Biochemist: Which surface of the target, a bacterial ABM domain-containing protein, does this nanobody cover?

The target sequence is MIVEQARLQVRPGQGAAFERALATARPLIAASPGFLGMEVRRGCEAVETYLLIVHWDRMEDHRDGFRRSERYEQWRALLHPFYDPMPVVLYFGEPV

The starting binder is QVQLQESGGGLVQAGGSLRLSCAVSGSIFSRSFMGWYRQAPGKQREFVASINPKGSTFYRDSVKGRFTISRDNAKNTVYLQMNSLKPEDTAVYYCNAVLLIVGRTITLYEYWGQGTQVTVSS

Structural biologist: A mostly helical face. Numbering each chain sequentially, target residues A21, T24, P27, L28, L78, P81 and F82 offer a largely nonpolar patch, bordered by R11, Q14, R20, E70, R71 and Q74. However plausible they look, the structures and binding effects here are all computed, not measured.

Biochemist: Does E110->D, in the binder's CDR3, loosen its hold?

Structural biologist: No, the predicted hold is about the same. The shorter aspartate keeps the salt bridge to target R20, while binder K64 comes near the like-charged target R71. The starting design remains the current lead.

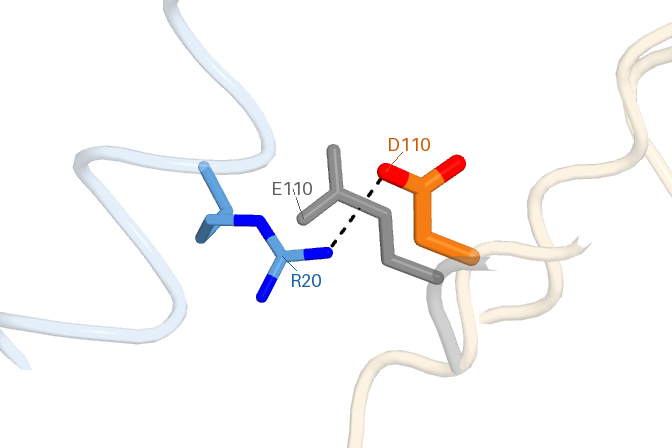
E110->D beside target R20, with the old side chain gray, the new one orange and target residues blue. In every panel, a dashed line is a polar contact in that particular model; the description keeps to bonds found in a majority of the models.

Biochemist: Does F58->W + L100->V damage the interface?

Structural biologist: Yes, predicted binding suffers badly, and the mutant has no reliable placement. In the lead, F58 in CDR2 rests against target L28 and R71, and L100 in CDR3 against L78 and F82. Tryptophan may crowd its site or valine fall short, but the pair cannot be separated.

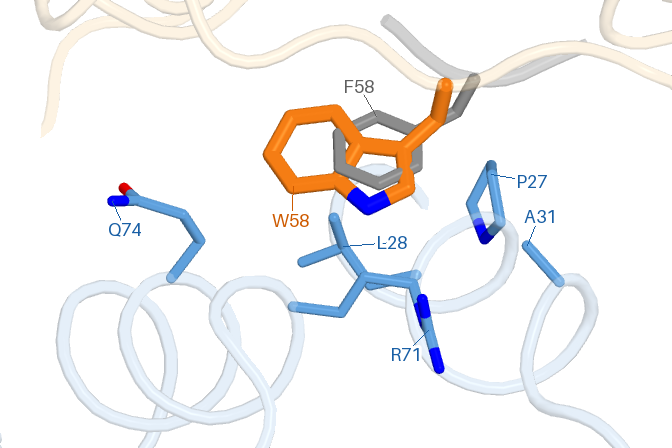
F58->W among target P27, L28, A31, R71 and Q74.

Biochemist: Suppose I say S56->N + I106->P impairs recognition. True?

Structural biologist: Not true; predicted recognition improves, and this becomes the current lead. In CDR2, S56 hydrogen-bonded to target E70, whereas asparagine only grazes E70 and Q74. In CDR3, proline keeps isoleucine's contacts with target R11, P81 and F82 and its backbone hydrogen bond to Q14, though binder R104 loses its backbone bond to R11. Proline might stiffen the loop, but the contacts don't explain the gain, and neither change can claim it alone.

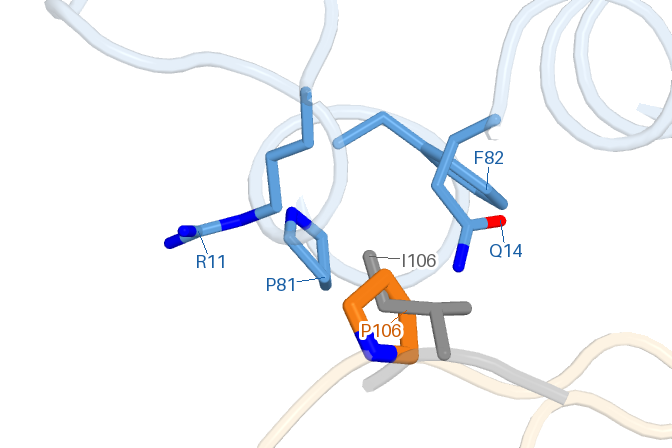
I106->P with target R11, Q14, P81 and F82.

Biochemist: On this new lead, does E110->D weaken the hold?

Structural biologist: Yes, the predicted hold drops sharply. Glutamate pairs with target R20, while the aspartate mutant finds no dependable pose. Shorter reach might matter more in this background, although the same change was tolerated earlier.

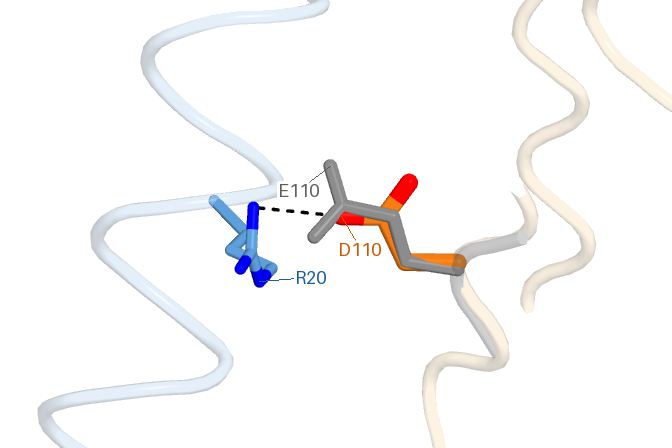
E110->D near target R20.

Biochemist: Is F58->R + P106->I harmful to the interface?

Structural biologist: Yes, binding is expected to suffer greatly, with no convincing complex. Binder F58 lies against target P27, L28, A31 and R71, and P106 against R11, P81 and F82. Arginine would bring positive charge to a largely nonpolar site beside R71. Since the starting design accommodated I106, I suspect the arginine, but it isn't isolated.

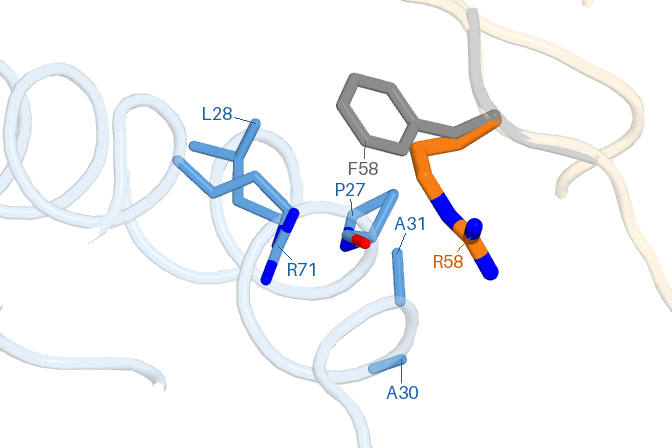
F58->R laid onto the lead's pose, near target P27, L28, A31 and R71.

Biochemist: L108->E would impair recognition: true or false?

Structural biologist: True; computed recognition is far poorer, and the binder's position becomes uncertain. This CDR3 leucine sits against target R20 and A21. Glutamate might seem a partner for the arginine, but the site probably needs a hydrocarbon surface more than a charge.

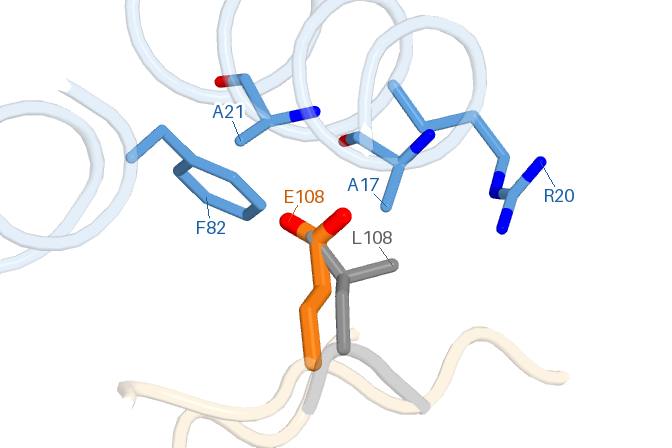
L108->E laid onto the lead's pose, with target A17, R20, A21 and F82.

Biochemist: Does F33->I, in CDR1, reduce the binder's grip?

Structural biologist: No, the predicted grip becomes much firmer, making this the current lead. Phenylalanine touched target T24, L28, Q74 and L78; isoleucine keeps only Q74 and L78. Binder F58 gains contact with E70, while N52 stops packing against Q74, P106 loses its bond to Q14, and L108 leaves R20. Perhaps the smaller side chain lets the surfaces settle better, though the contacts alone don't show why.

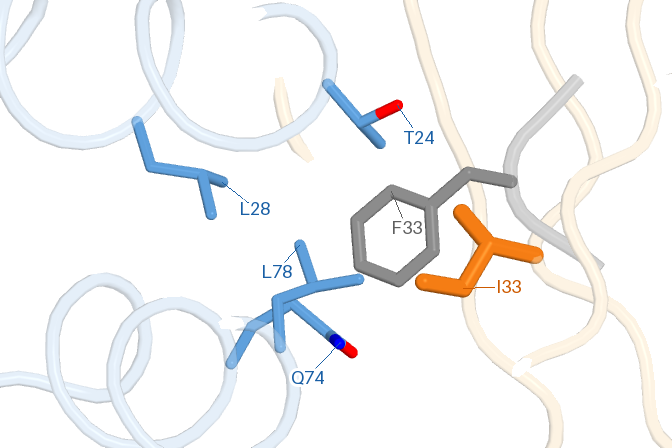
F33->I among target T24, L28, Q74 and L78.

Biochemist: With I33 in place, does E110->D hurt the interface?

Structural biologist: Yes, modelled binding suffers severely, and no trustworthy pose emerges. E110 now only brushes target R20 and T24, so such faint contacts don't account for a loss this large.

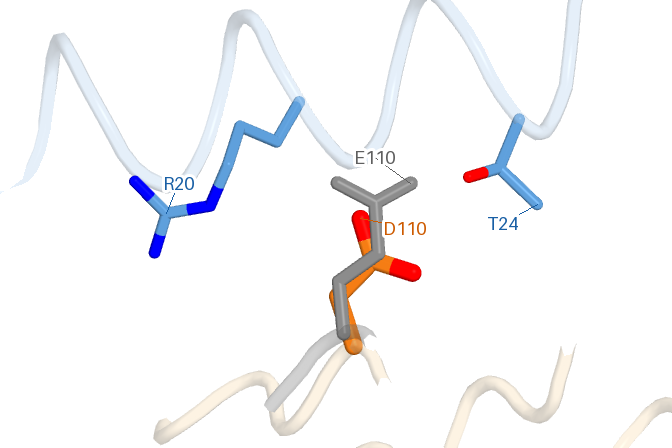
E110->D beside target R20 and T24.

Biochemist: Is it true that R104->K + L108->V impairs recognition?

Structural biologist: True; predicted recognition falls steeply, leaving the docking unresolved. In the lead's CDR3, R104 has no lasting target contact, while L108 rests on target A21. Valine may be too short to reach it, though the lysine could also contribute.

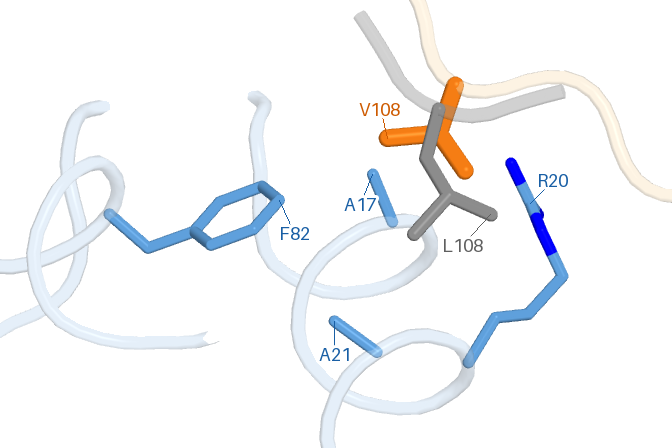
L108->V laid onto the lead's pose, with target A17, R20, A21 and F82.

Biochemist: Does R31->I + E110->D loosen the hold?

Structural biologist: Yes, the predicted hold is reduced. Position 31, in CDR1, makes no steady contact as either residue. At 110, glutamate skims target R20 and T24, and aspartate only R20. The loss is milder than with E110->D alone, for reasons the contacts don't reveal.

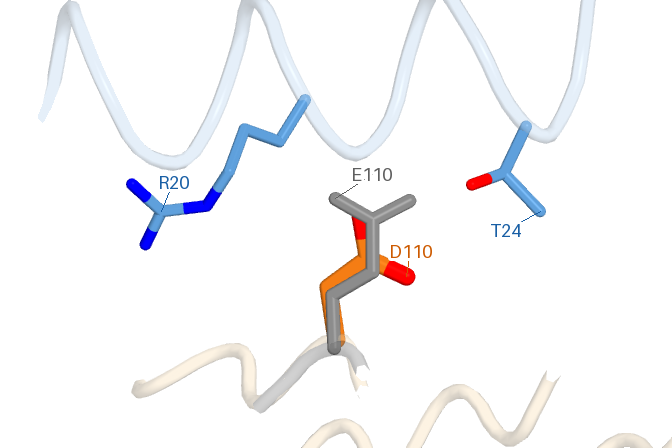
E110->D with target R20 and T24.

Biochemist: Does N52->S, in CDR2, damage the interface?

Structural biologist: Yes, computed binding suffers heavily. The lead's N52 hydrogen-bonds to target Q74, whereas serine scarcely reaches it, and binder F58 loses its contact with Q74 too. The amide seems to supply the length and polarity this spot needs.

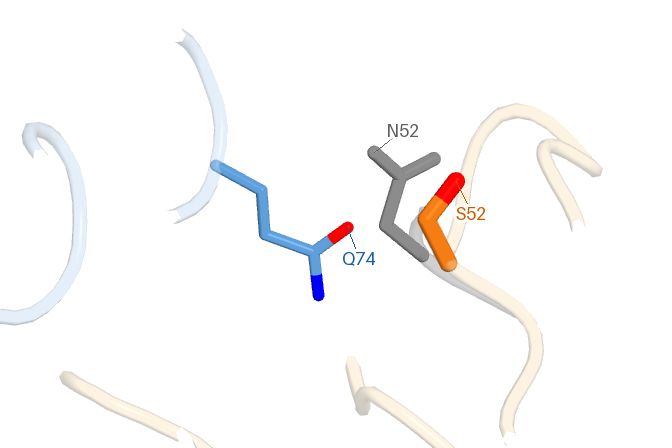
N52->S beside target Q74.

Biochemist: My next statement is that P106->Q impairs recognition. True?

Structural biologist: Not true; recognition is predicted to improve, and this mutant becomes the current lead. Proline lay against target R11, P81 and F82. Glutamine gives up R11 but keeps P81 and F82, nestles against Q14, and hydrogen-bonds to Q14 through both backbone and side chain. It also bonds to the backbone of P81, and binder L108 regains R20. A neutral amide can donate and accept hydrogen bonds, which plausibly suits this polar rim.

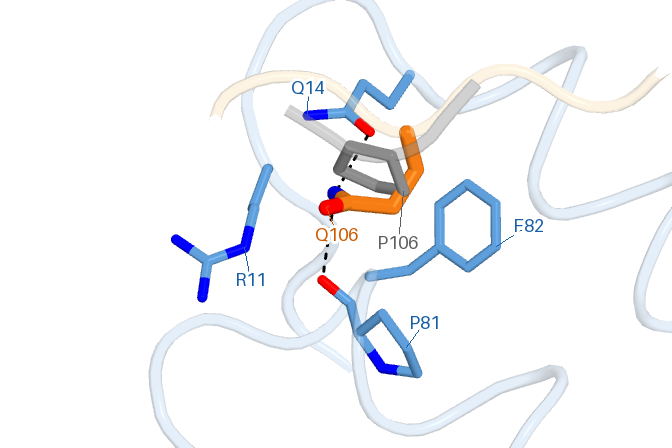
P106->Q among target R11, Q14, P81 and F82.

Biochemist: Does N52->W weaken the grip?

Structural biologist: Yes, the modelled grip is weaker. Tryptophan spreads over target T24, A25, L28, Q74 and L78 but gives up the hydrogen bond to Q74. Its binder neighbours shift: I33 trades Q74 for T24, and F58 trades E70 and Q74 for P27 and A31. As with serine, disturbing the arrangement around Q74 appears costly, even with the extra packing.

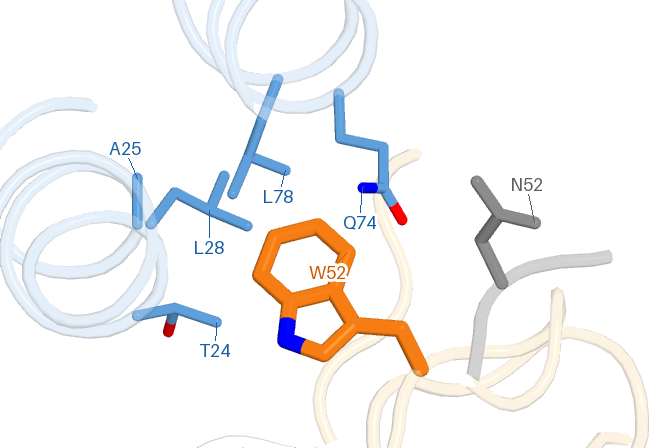
N52->W among target T24, A25, L28, Q74 and L78.

Biochemist: Is V98->N, in CDR3, bad for the interface?

Structural biologist: Yes, predicted binding deteriorates greatly, without a settled pose. Valine presses against target T24, and a polar amide is probably a poor substitute for that branched, nonpolar contact.

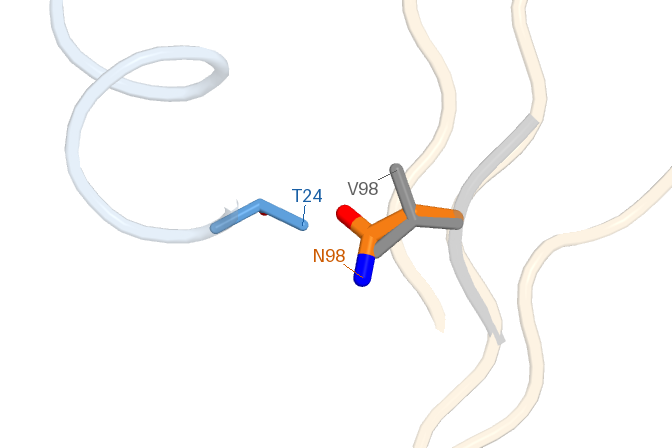
V98->N laid onto the lead's pose, beside target T24.

Biochemist: True or false: Q106->E impairs recognition?

Structural biologist: True; computed recognition is much worse, and the binder adopts a different pose. Glutamine's contacts with target Q14, P81 and F82 vanish. Glutamate instead forms a salt bridge with R71 and a backbone hydrogen bond to E70, whose like charge lies close by. A carboxylate cannot donate a hydrogen bond to the backbone of P81, which may help explain the move.

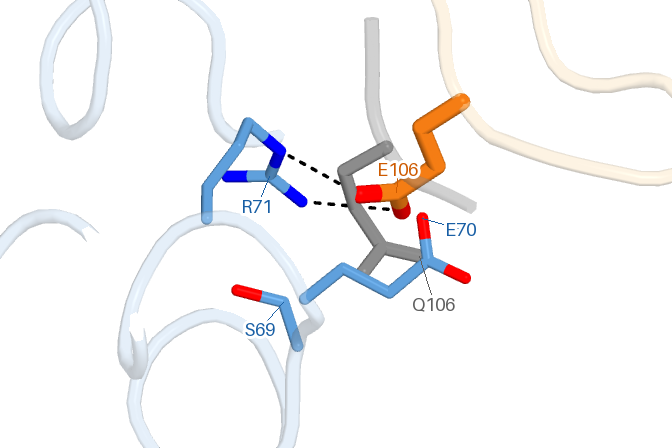
Q106->E with the old binder laid onto the new pose, near target S69, E70 and R71.

Biochemist: Does L108->A reduce the hold?

Structural biologist: Yes, the expected hold is far weaker, with no credible docking. Leucine covers target R20 and A21, which a lone methyl group probably cannot do. That fits the earlier glutamate and valine mutants: both size and nonpolar character seem to count.

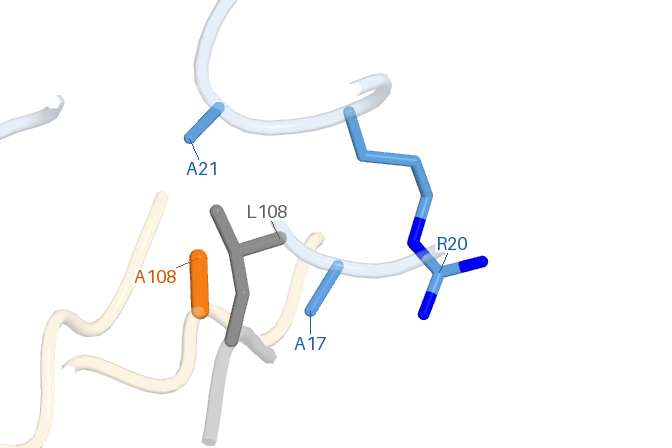
L108->A laid onto the lead's pose, with target A17, R20 and A21.

Biochemist: And does V98->A damage the interface?

Structural biologist: Yes, predicted binding suffers markedly, and the pose is again undetermined. Alanine stays nonpolar but lacks the branches with which valine meets target T24. Together with asparagine, that suggests a need for valine's shape as well as its greasiness.

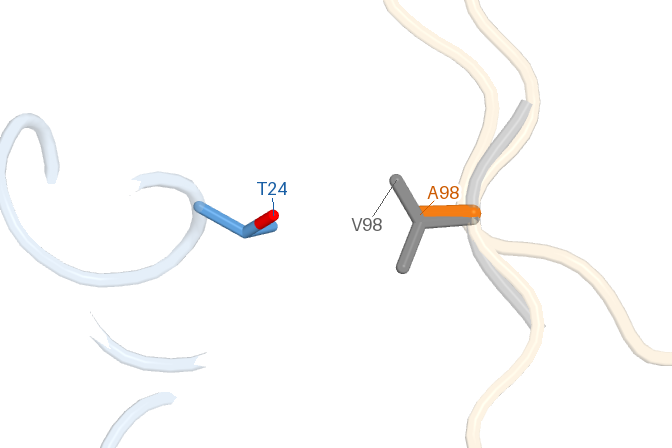
V98->A laid onto the lead's pose, beside target T24.

Biochemist: Which design is best overall?

Structural biologist: The one carrying F33->I + S56->N + I106->Q, the last reached by way of proline. It is predicted to bind far better than the start, with a confidently modelled interface.

Its sequence is QVQLQESGGGLVQAGGSLRLSCAVSGSIFSRSIMGWYRQAPGKQREFVASINPKGNTFYRDSVKGRFTISRDNAKNTVYLQMNSLKPEDTAVYYCNAVLLIVGRTQTLYEYWGQGTQVTVSS

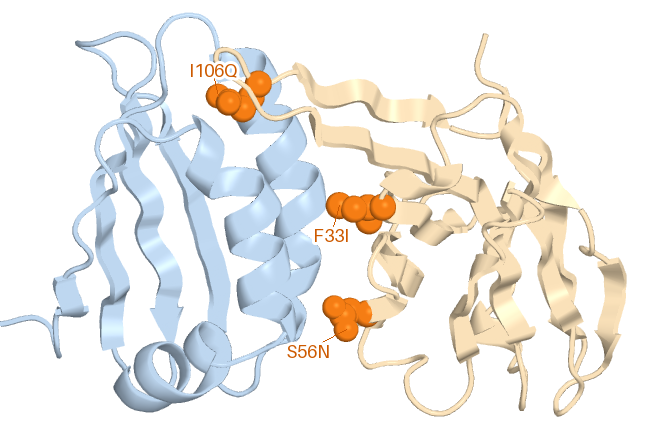
The whole final complex, with the target pale blue, the binder pale orange and side chains that differ from the start as orange spheres.

Biochemist: So what does this target want from a binder?

Structural biologist: The predictions favor well-fitted nonpolar side chains across the helices: binder I33 against target Q74 and L78, V98 against T24, and L108 against R20 and A21. F58 against L28 and R71, and L100 against L78 and F82, also look worth keeping, though they change only in paired mutants. Framework F47 on P27 and V102 on P81 complete the patch but are untested.

At the edges, the predictions favor neutral amides: binder N52 bonding to target Q74, and Q106 bonding to Q14 and the backbone of P81. They argue against shrinking 98 or 108, making 98 polar, putting an acid at 106 or 108, replacing N52 with serine or tryptophan, and shortening E110 once the other changes are present. Extra bulk is no guarantee either, since the smaller residue is favored at 33 and the broad contacts of W52 don't pay off.